# Refining a nanobody against bacterial macrophage migration inhibitory factor (MIF)

Target sequence: MPIANCFIKDKHVSQQELQELTERWAEQVNVDIKDICLTFIPNCMQGGQQYDVLVNLYLPSLWDQDNIKQIQKSLLNILKGFFGTEASEIFIMTSIIRSGHVVEDGEIVEW

Starting nanobody, numbered sequentially like the target: QVQLQESGGGLVQPGGSLRLSCAASGTIFVFARLGWYRQAPGKERELVASIRWDGKAEYAESVEGRFTISRDNVKNTLYLQMNSLKPEDTAMYYCRDEVKKSWGQGTQVTVSS

In silico complex, binder last:
Amino acid sequence: MPIANCFIKDKHVSQQELQELTERWAEQVNVDIKDICLTFIPNCMQGGQQYDVLVNLYLPSLWDQDNIKQIQKSLLNILKGFFGTEASEIFIMTSIIRSGHVVEDGEIVEW
Amino acid sequence: QVQLQESGGGLVQPGGSLRLSCAASGTIFVFARLGWYRQAPGKERELVASIRWDGKAEYAESVEGRFTISRDNVKNTLYLQMNSLKPEDTAMYYCRDEVKKSWGQGTQVTVSS
């Protein structure tokens, strides 16, 4: 972790662009590329409040509030630069995942 | 810049134990994947153990069951507990931040009777 699911209204993004963006984010937050996942879900319809990018971010309960803010700010900055949009057009909602609530490589992950 | 400083090496008899430490600064330690590597004379540097942000560890087959990697996120320190040491474990031991690809200066471990 981190795991970020980004809902994108109307921009095409290549796999190579997504990989490079994820590498930049990983470097900024000092997370190994093998421990981070950025997913782009394109062509999303939105009702109500409109956003260029809407993000569900998942972080482990092991990390404190300052760690969470650091990751959120880094993600905001890379998305803002990548999409060429205003910070107000990016919404990031963070969910905290409890120990034992992840399965990875066929194993329950605990911390 | 990332700074890594190993300590705890020394001379030990076969079957003995040592605990290596690596103090880290200039990095976001709590997020990092960290590793211990070793290099014997005339050999390539090889991975010994790695530890993930959540504490999940992986070991080289040659050390599994004998060595334990751990991390202290309060002290920003990486550890390698080495038990049941063999002459083949003789090497310079290095810690590494896998993201920044930064190395420490190394600490010598010598296992001989």

Every structure here, and every gain, loss or lack of change in binding, is computed rather than measured.

## Candidate 1

Mutating the nanobody's phenylalanine 31 to tyrosine is predicted to weaken binding. In the starting design, our first incumbent, this CDR1 ring rests against MIF's Val29, Val31, Trp63, Asn67 and Ile71. The mutant cannot be placed reliably; perhaps this largely hydrophobic site has no room for a longer, hydroxyl-tipped ring.

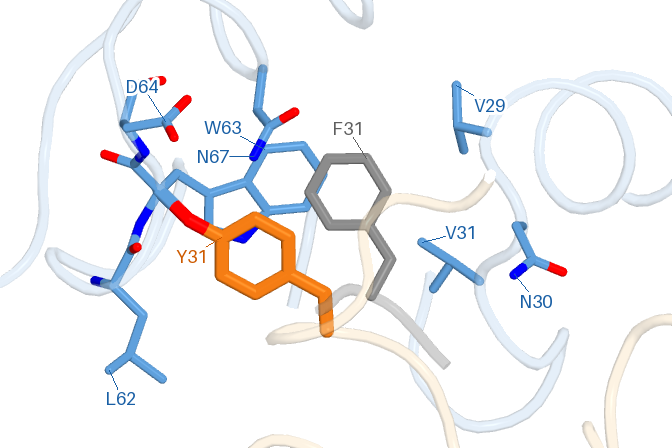
Phenylalanine 31 to tyrosine near MIF's Val29, Trp63 and Asn67, with the old side chain gray, the new orange and target residues blue. These views use one predicted model apiece and draw its polar contacts as dashes; a bond that most other predictions lack is treated as absent in the text.

## Candidate 2

Together, tryptophan 53 to arginine and lysine 100 to histidine are predicted to weaken binding greatly. The CDR2 tryptophan lies against MIF's Met1, Asp35, Pro60, Trp63 and Trp111, while the CDR3 lysine forms a salt bridge with MIF's Glu27. No dependable pose emerges, and losing either the broad ring or the positive charge could be responsible.

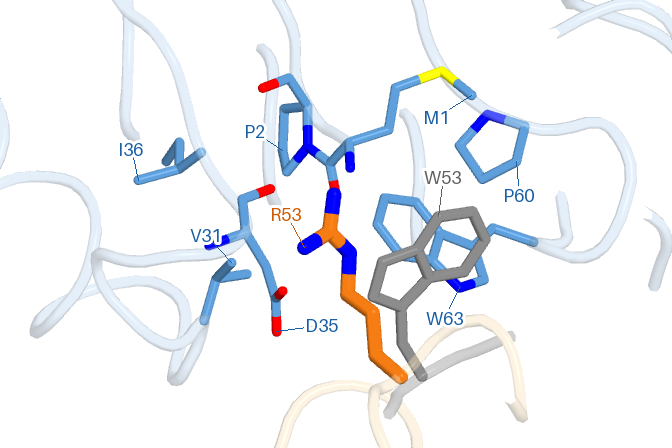
Tryptophan 53 to arginine, overlaid on the incumbent's pose, near MIF's Met1, Pro60 and Trp63.

## Candidate 3

Weaker binding is predicted for alanine 32 to serine in CDR1. The alanine only grazes MIF's Asn30 and the mutant's placement is uncertain, so the contacts leave this loss unexplained.

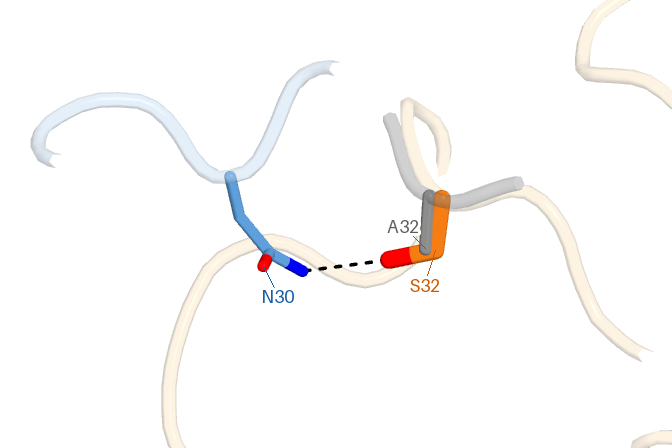
Alanine 32 to serine beside MIF's Asn30.

## Candidate 4

Changing arginine 52 to tyrosine in CDR2 is predicted to weaken binding sharply. The arginine touches MIF's Asp35 and forms a salt bridge with its Glu104. The mutant has no trustworthy pose, plausibly because a neutral ring cannot complement these acids.

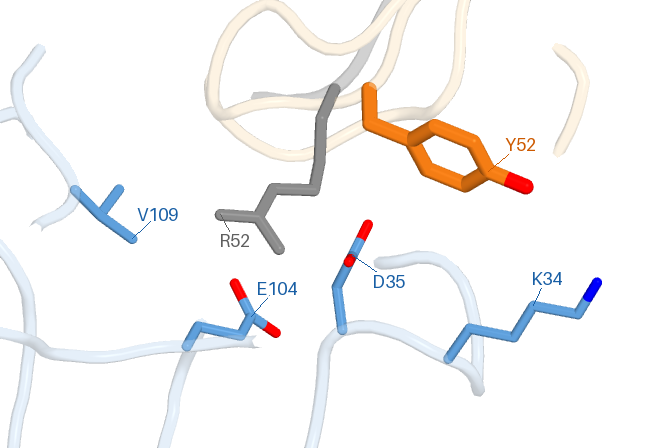
Arginine 52 to tyrosine near MIF's Asp35 and Glu104.

## Candidate 5

Phenylalanine 31 to threonine, combined with valine 99 to arginine, is predicted to strengthen binding. The threonine retains contact with MIF's Val31 and Trp63 and adds hydrogen bonds to the backbone of its Val29 and Asn30. In CDR3, the arginine keeps the valine's contacts and reaches MIF's helical Glu23 and Glu27, forming salt bridges. Either mutation could supply the gain, and both enter the new incumbent.

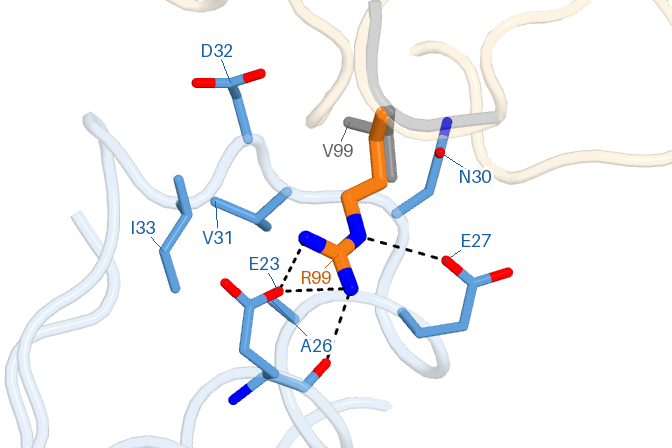
Valine 99 to arginine near MIF's Glu23, Glu27 and Asn30.

## Candidate 6

Pairing isoleucine 28 to valine with alanine 32 to leucine is predicted to weaken binding substantially. The CDR1 isoleucine nestles against MIF's Val29 and Gln70, and its backbone hydrogen-bonds to MIF's Asn30. Shortening it may sacrifice packing, while leucine may crowd the loop, but the pose is too uncertain to tell.

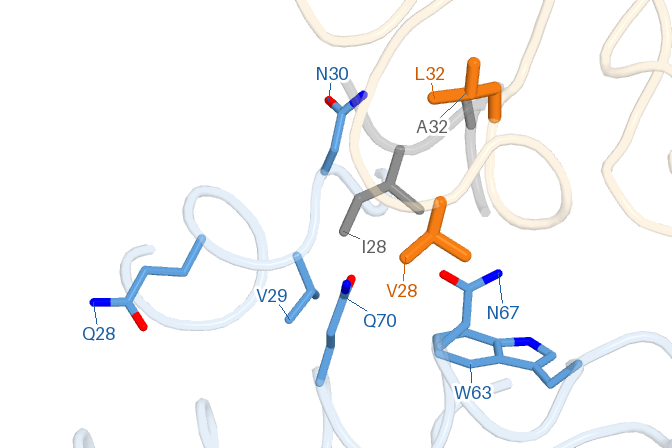
Isoleucine 28 to valine and alanine 32 to leucine near MIF's Val29, Asn30 and Gln70.

## Candidate 7

With threonine 31 to proline and arginine 33 to asparagine, predicted binding weakens markedly. Proline lacks the threonine's ability to donate hydrogen bonds to MIF's backbone, and asparagine cannot reproduce the CDR1 arginine's salt bridges to MIF's Asp32 and Asp35. Either loss might explain why no convincing pose appears.

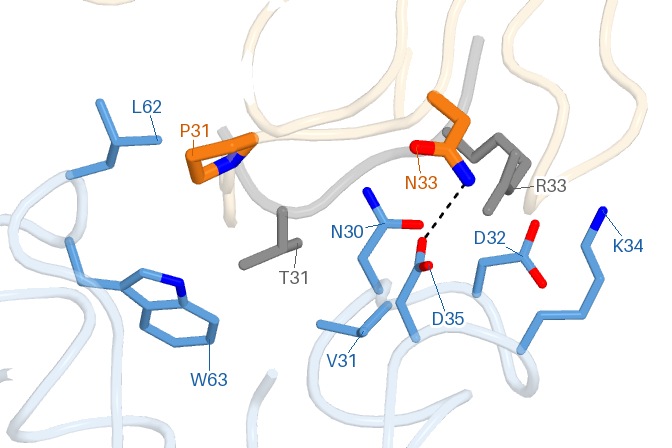
Threonine 31 to proline and arginine 33 to asparagine near MIF's Asn30, Asp32 and Asp35.

## Candidate 8

Threonine 31 to proline, this time with lysine 100 to serine, is also predicted to weaken binding greatly. The lysine engages both the charge and the backbone of MIF's Glu27, a job for which serine is short and neutral. Placement is again unreliable. Proline is a shared suspect, though it is never tested alone.

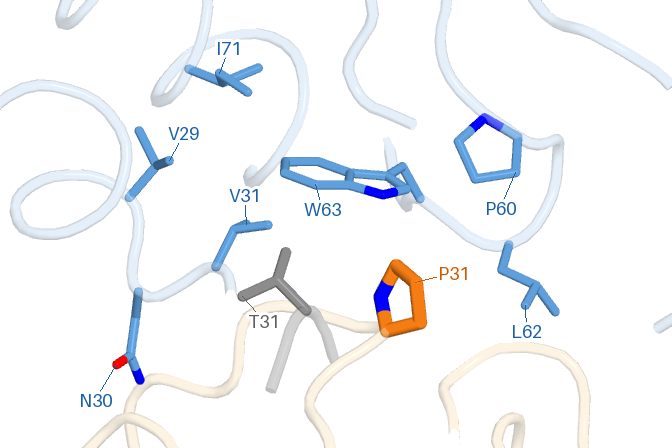
Threonine 31 to proline near MIF's Val29, Asn30 and Trp63.

## Candidate 9

Combining threonine 31 to asparagine with arginine 33 to serine is predicted to weaken binding. The asparagine still bonds to MIF's Val29 backbone but trades the Asn30 bond for one to MIF's Asn67. The serine merely brushes MIF's Asp32 and Asp35. The nanobody's Arg52 picks up a salt bridge to the latter, apparently too little compensation.

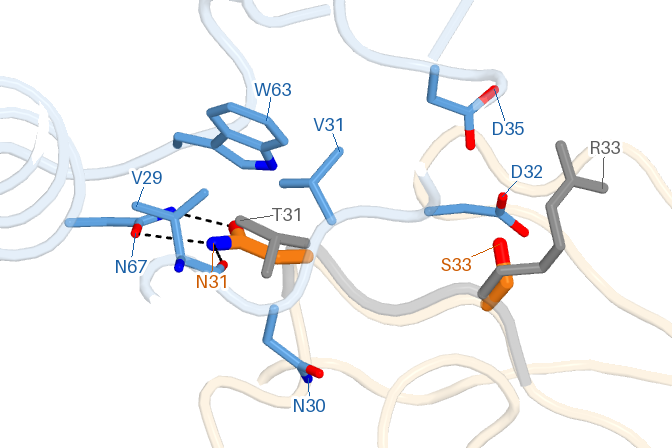
Threonine 31 to asparagine and arginine 33 to serine near MIF's Val29, Asp32, Asp35 and Asn67.

## Candidate 10

Threonine 27 to histidine in CDR1 is predicted to weaken binding. The threonine hydrogen-bonds to MIF's Asn30, whereas the histidine only skims MIF's Gln28 and Gln70. The larger ring seems poorly shaped to preserve that bond.

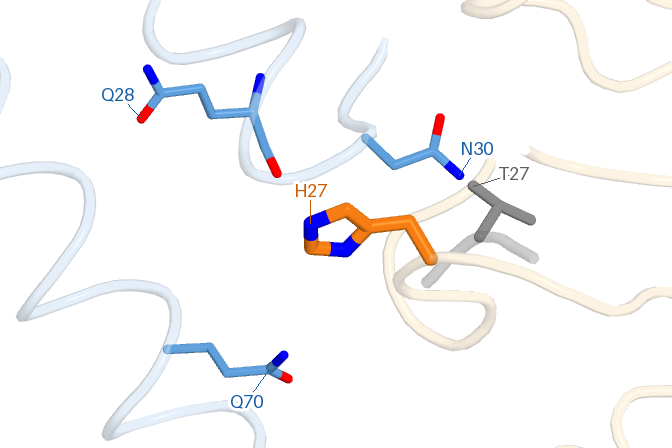
Threonine 27 to histidine near MIF's Gln28, Asn30 and Gln70.

## Candidate 11

Much weaker binding is predicted for arginine 33 to lysine with aspartate 97 to serine. Lysine keeps the charge facing MIF's Asp32 and Asp35 but lacks arginine's forked tip. Serine may fall short of MIF's Asn30, the CDR3 aspartate's hydrogen-bond partner. Without a credible pose, both explanations remain tentative.

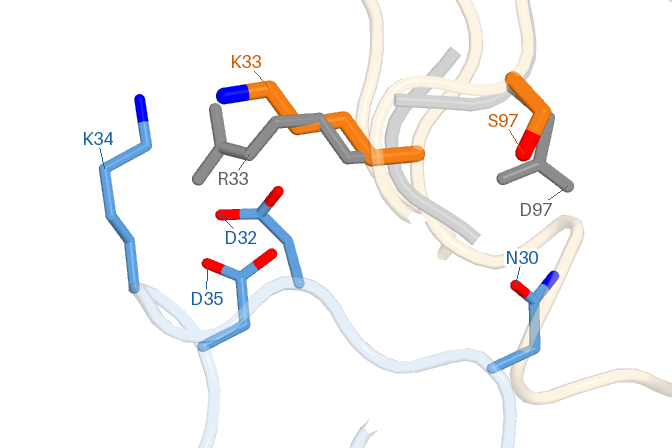
Arginine 33 to lysine and aspartate 97 to serine, overlaid on the incumbent's pose, near MIF's Asn30, Asp32 and Asp35.

## Candidate 12

Arginine 52 to valine plus arginine 99 to lysine is predicted to weaken binding severely. Valine gives up the salt bridge to MIF's Glu104, while lysine could in principle still pair with its Glu23 or Glu27. The pose is unresolved, but candidate 4 makes the loss of the nanobody's Arg52 the likelier cause.

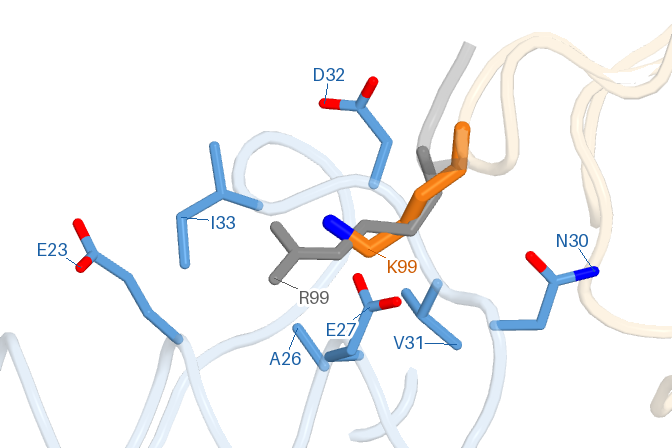
Arginine 99 to lysine near MIF's Glu23 and Glu27.

## Candidate 13

Reverting threonine 31 to phenylalanine while changing arginine 33 to lysine is predicted to weaken binding considerably. The ring lacks threonine's hydroxyl for bonding to MIF's backbone, and lysine may engage MIF's Asp32 and Asp35 less well. No firm pose is available to separate the effects.

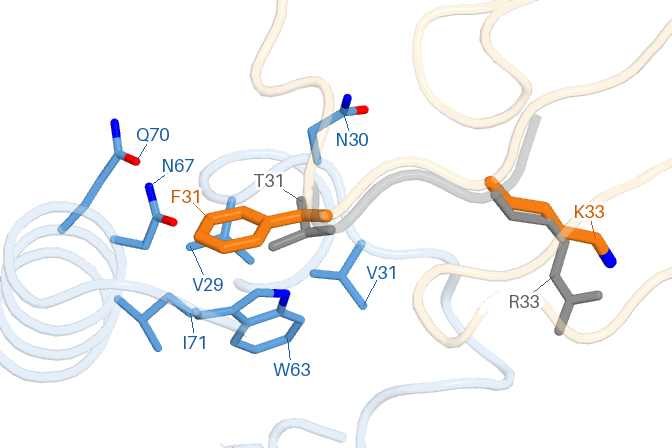
Threonine 31 to phenylalanine and arginine 33 to lysine, with MIF's Val29, Asn30 and Trp63 drawn.

## Candidate 14

Aspartate 97 to arginine is predicted to weaken binding greatly. The arginine preserves a hydrogen bond to MIF's Asn30 and even gains a salt bridge to its Glu27. However, the nanobody's Thr27 loses its bond to MIF's Asn30, Arg33 its bridge to MIF's Asp32, and Arg99 its bond to MIF's Glu23 backbone. The disruption appears to outweigh the new contacts.

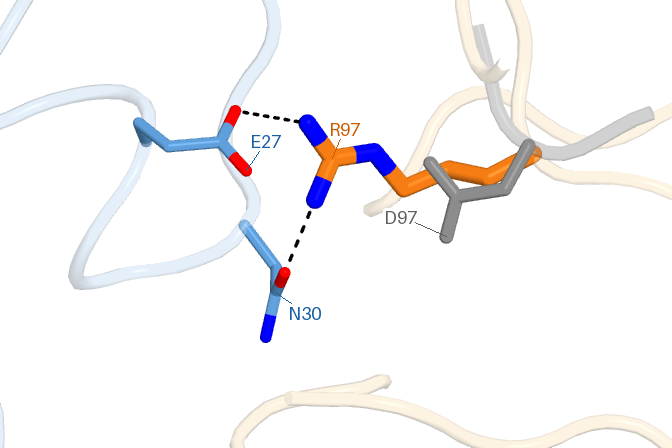
Aspartate 97 to arginine near MIF's Glu27 and Asn30.

## Candidate 15

Valine 30 to alanine in CDR1 is predicted to strengthen binding, and becomes the incumbent. The backbone hydrogen bond to MIF's Trp63 survives, while side-chain packing against it recedes. No new contact explains the gain, though a smaller residue may let the loop settle more comfortably.

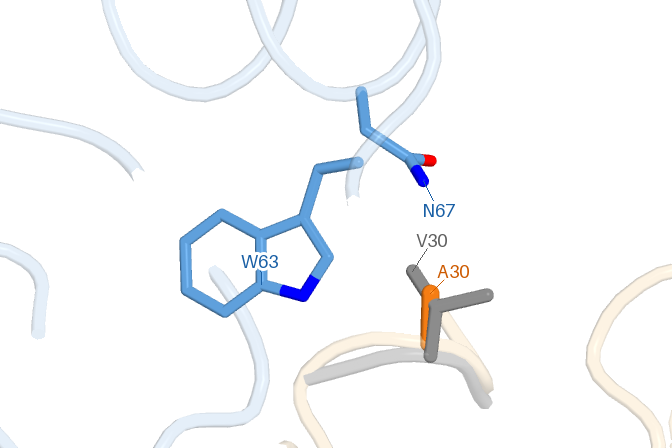
Valine 30 to alanine near MIF's Trp63 and Asn67.

## Candidate 16

Stronger binding is predicted for aspartate 54 to asparagine with arginine 99 to valine, and both are carried forward. In CDR2, asparagine touches MIF's Val109 and Trp111 just as aspartate does, and a neutral group may suit that nonpolar patch better. The restored valine sits against MIF's Asn30, Val31 and Asp32. Neither mutation is isolated, but the arginine's salt bridges evidently can be spared here.

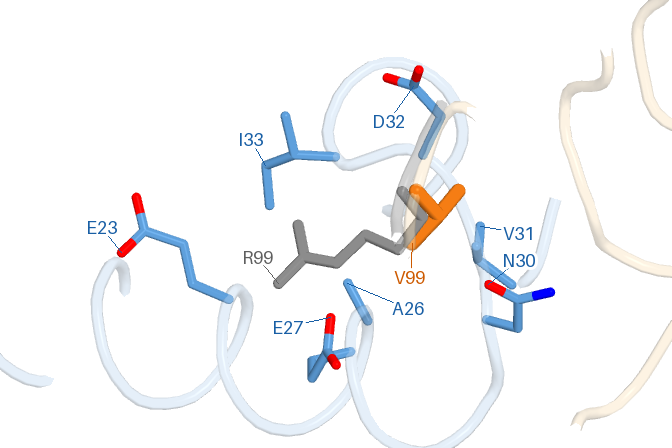
Arginine 99 to valine near MIF's Glu23, Glu27, Asn30 and Asp32.

## Candidate 17

Arginine 52 to tyrosine with valine 99 to isoleucine is predicted to weaken binding. Isoleucine keeps the valine's partners, but tyrosine makes no lasting contact where arginine bridges MIF's Asp35 and Glu104. The nanobody's Arg33 also loses its bridge to MIF's Asp35. As in candidate 4, removing the charge is the probable cause.

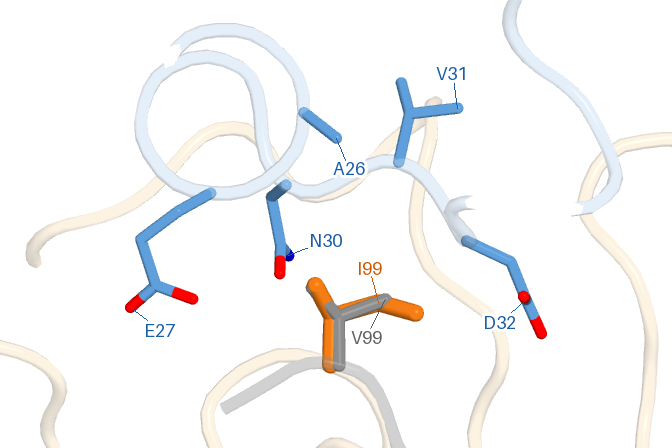
Valine 99 to isoleucine near MIF's Asn30, Val31 and Asp32.

## Candidate 18

Alanine 32 to proline with aspartate 97 to alanine is predicted to weaken binding sharply. In the incumbent, both original residues hydrogen-bond to MIF's Asn30, the alanine backbone to backbone. Proline has no backbone NH and the new alanine has no polar side chain, so both bonds may be lost, although the pose is uncertain.

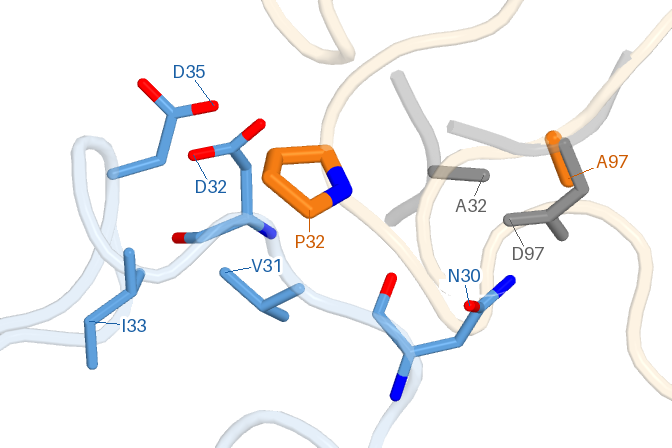
Alanine 32 to proline and aspartate 97 to alanine, overlaid on the incumbent's pose, near MIF's Asn30 and Asp32.

## What the predictions favor

Candidate 16 is the best overall, with a confidently modelled interface and far stronger predicted binding than the start. Its net mutations are valine 30 to alanine, phenylalanine 31 to threonine and aspartate 54 to asparagine.

Final sequence: QVQLQESGGGLVQPGGSLRLSCAASGTIFATARLGWYRQAPGKERELVASIRWNGKAEYAESVEGRFTISRDNVKNTLYLQMNSLKPEDTAMYYCRDEVKKSWGQGTQVTVSS

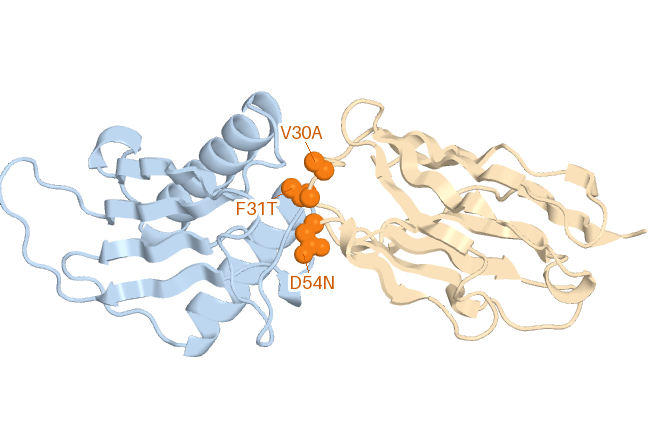
The final complex, with MIF pale blue, the nanobody pale orange and side chains differing from the start as orange spheres.

Around MIF's Asn30, the predictions favor compact hydrogen-bonding partners: the nanobody's Thr27, Thr31 and Asp97, supported by the backbone of Ile28 and Ala32. Alanine suits nanobody position 30, beside MIF's Trp63, and valine suffices at position 99.

MIF's acids call for well-placed positive charges: the nanobody's Arg33 facing Asp32 and Asp35, its Arg52 facing Asp35 and Glu104, and its Lys100 facing Glu27. The nonpolar surface around MIF's Pro60, Trp63, Val109 and Trp111 appears to suit the nanobody's broad Trp53 and neutral Asn54. Support is more direct for Arg52 than for nanobody positions 33, 53, 54 and 100, which change only in pairs.

The predictions argue against removing Arg52 from the nanobody, introducing proline into its CDR1, enlarging its residues 27 or 32, and adding a salt bridge at the expense of the surrounding hydrogen bonds.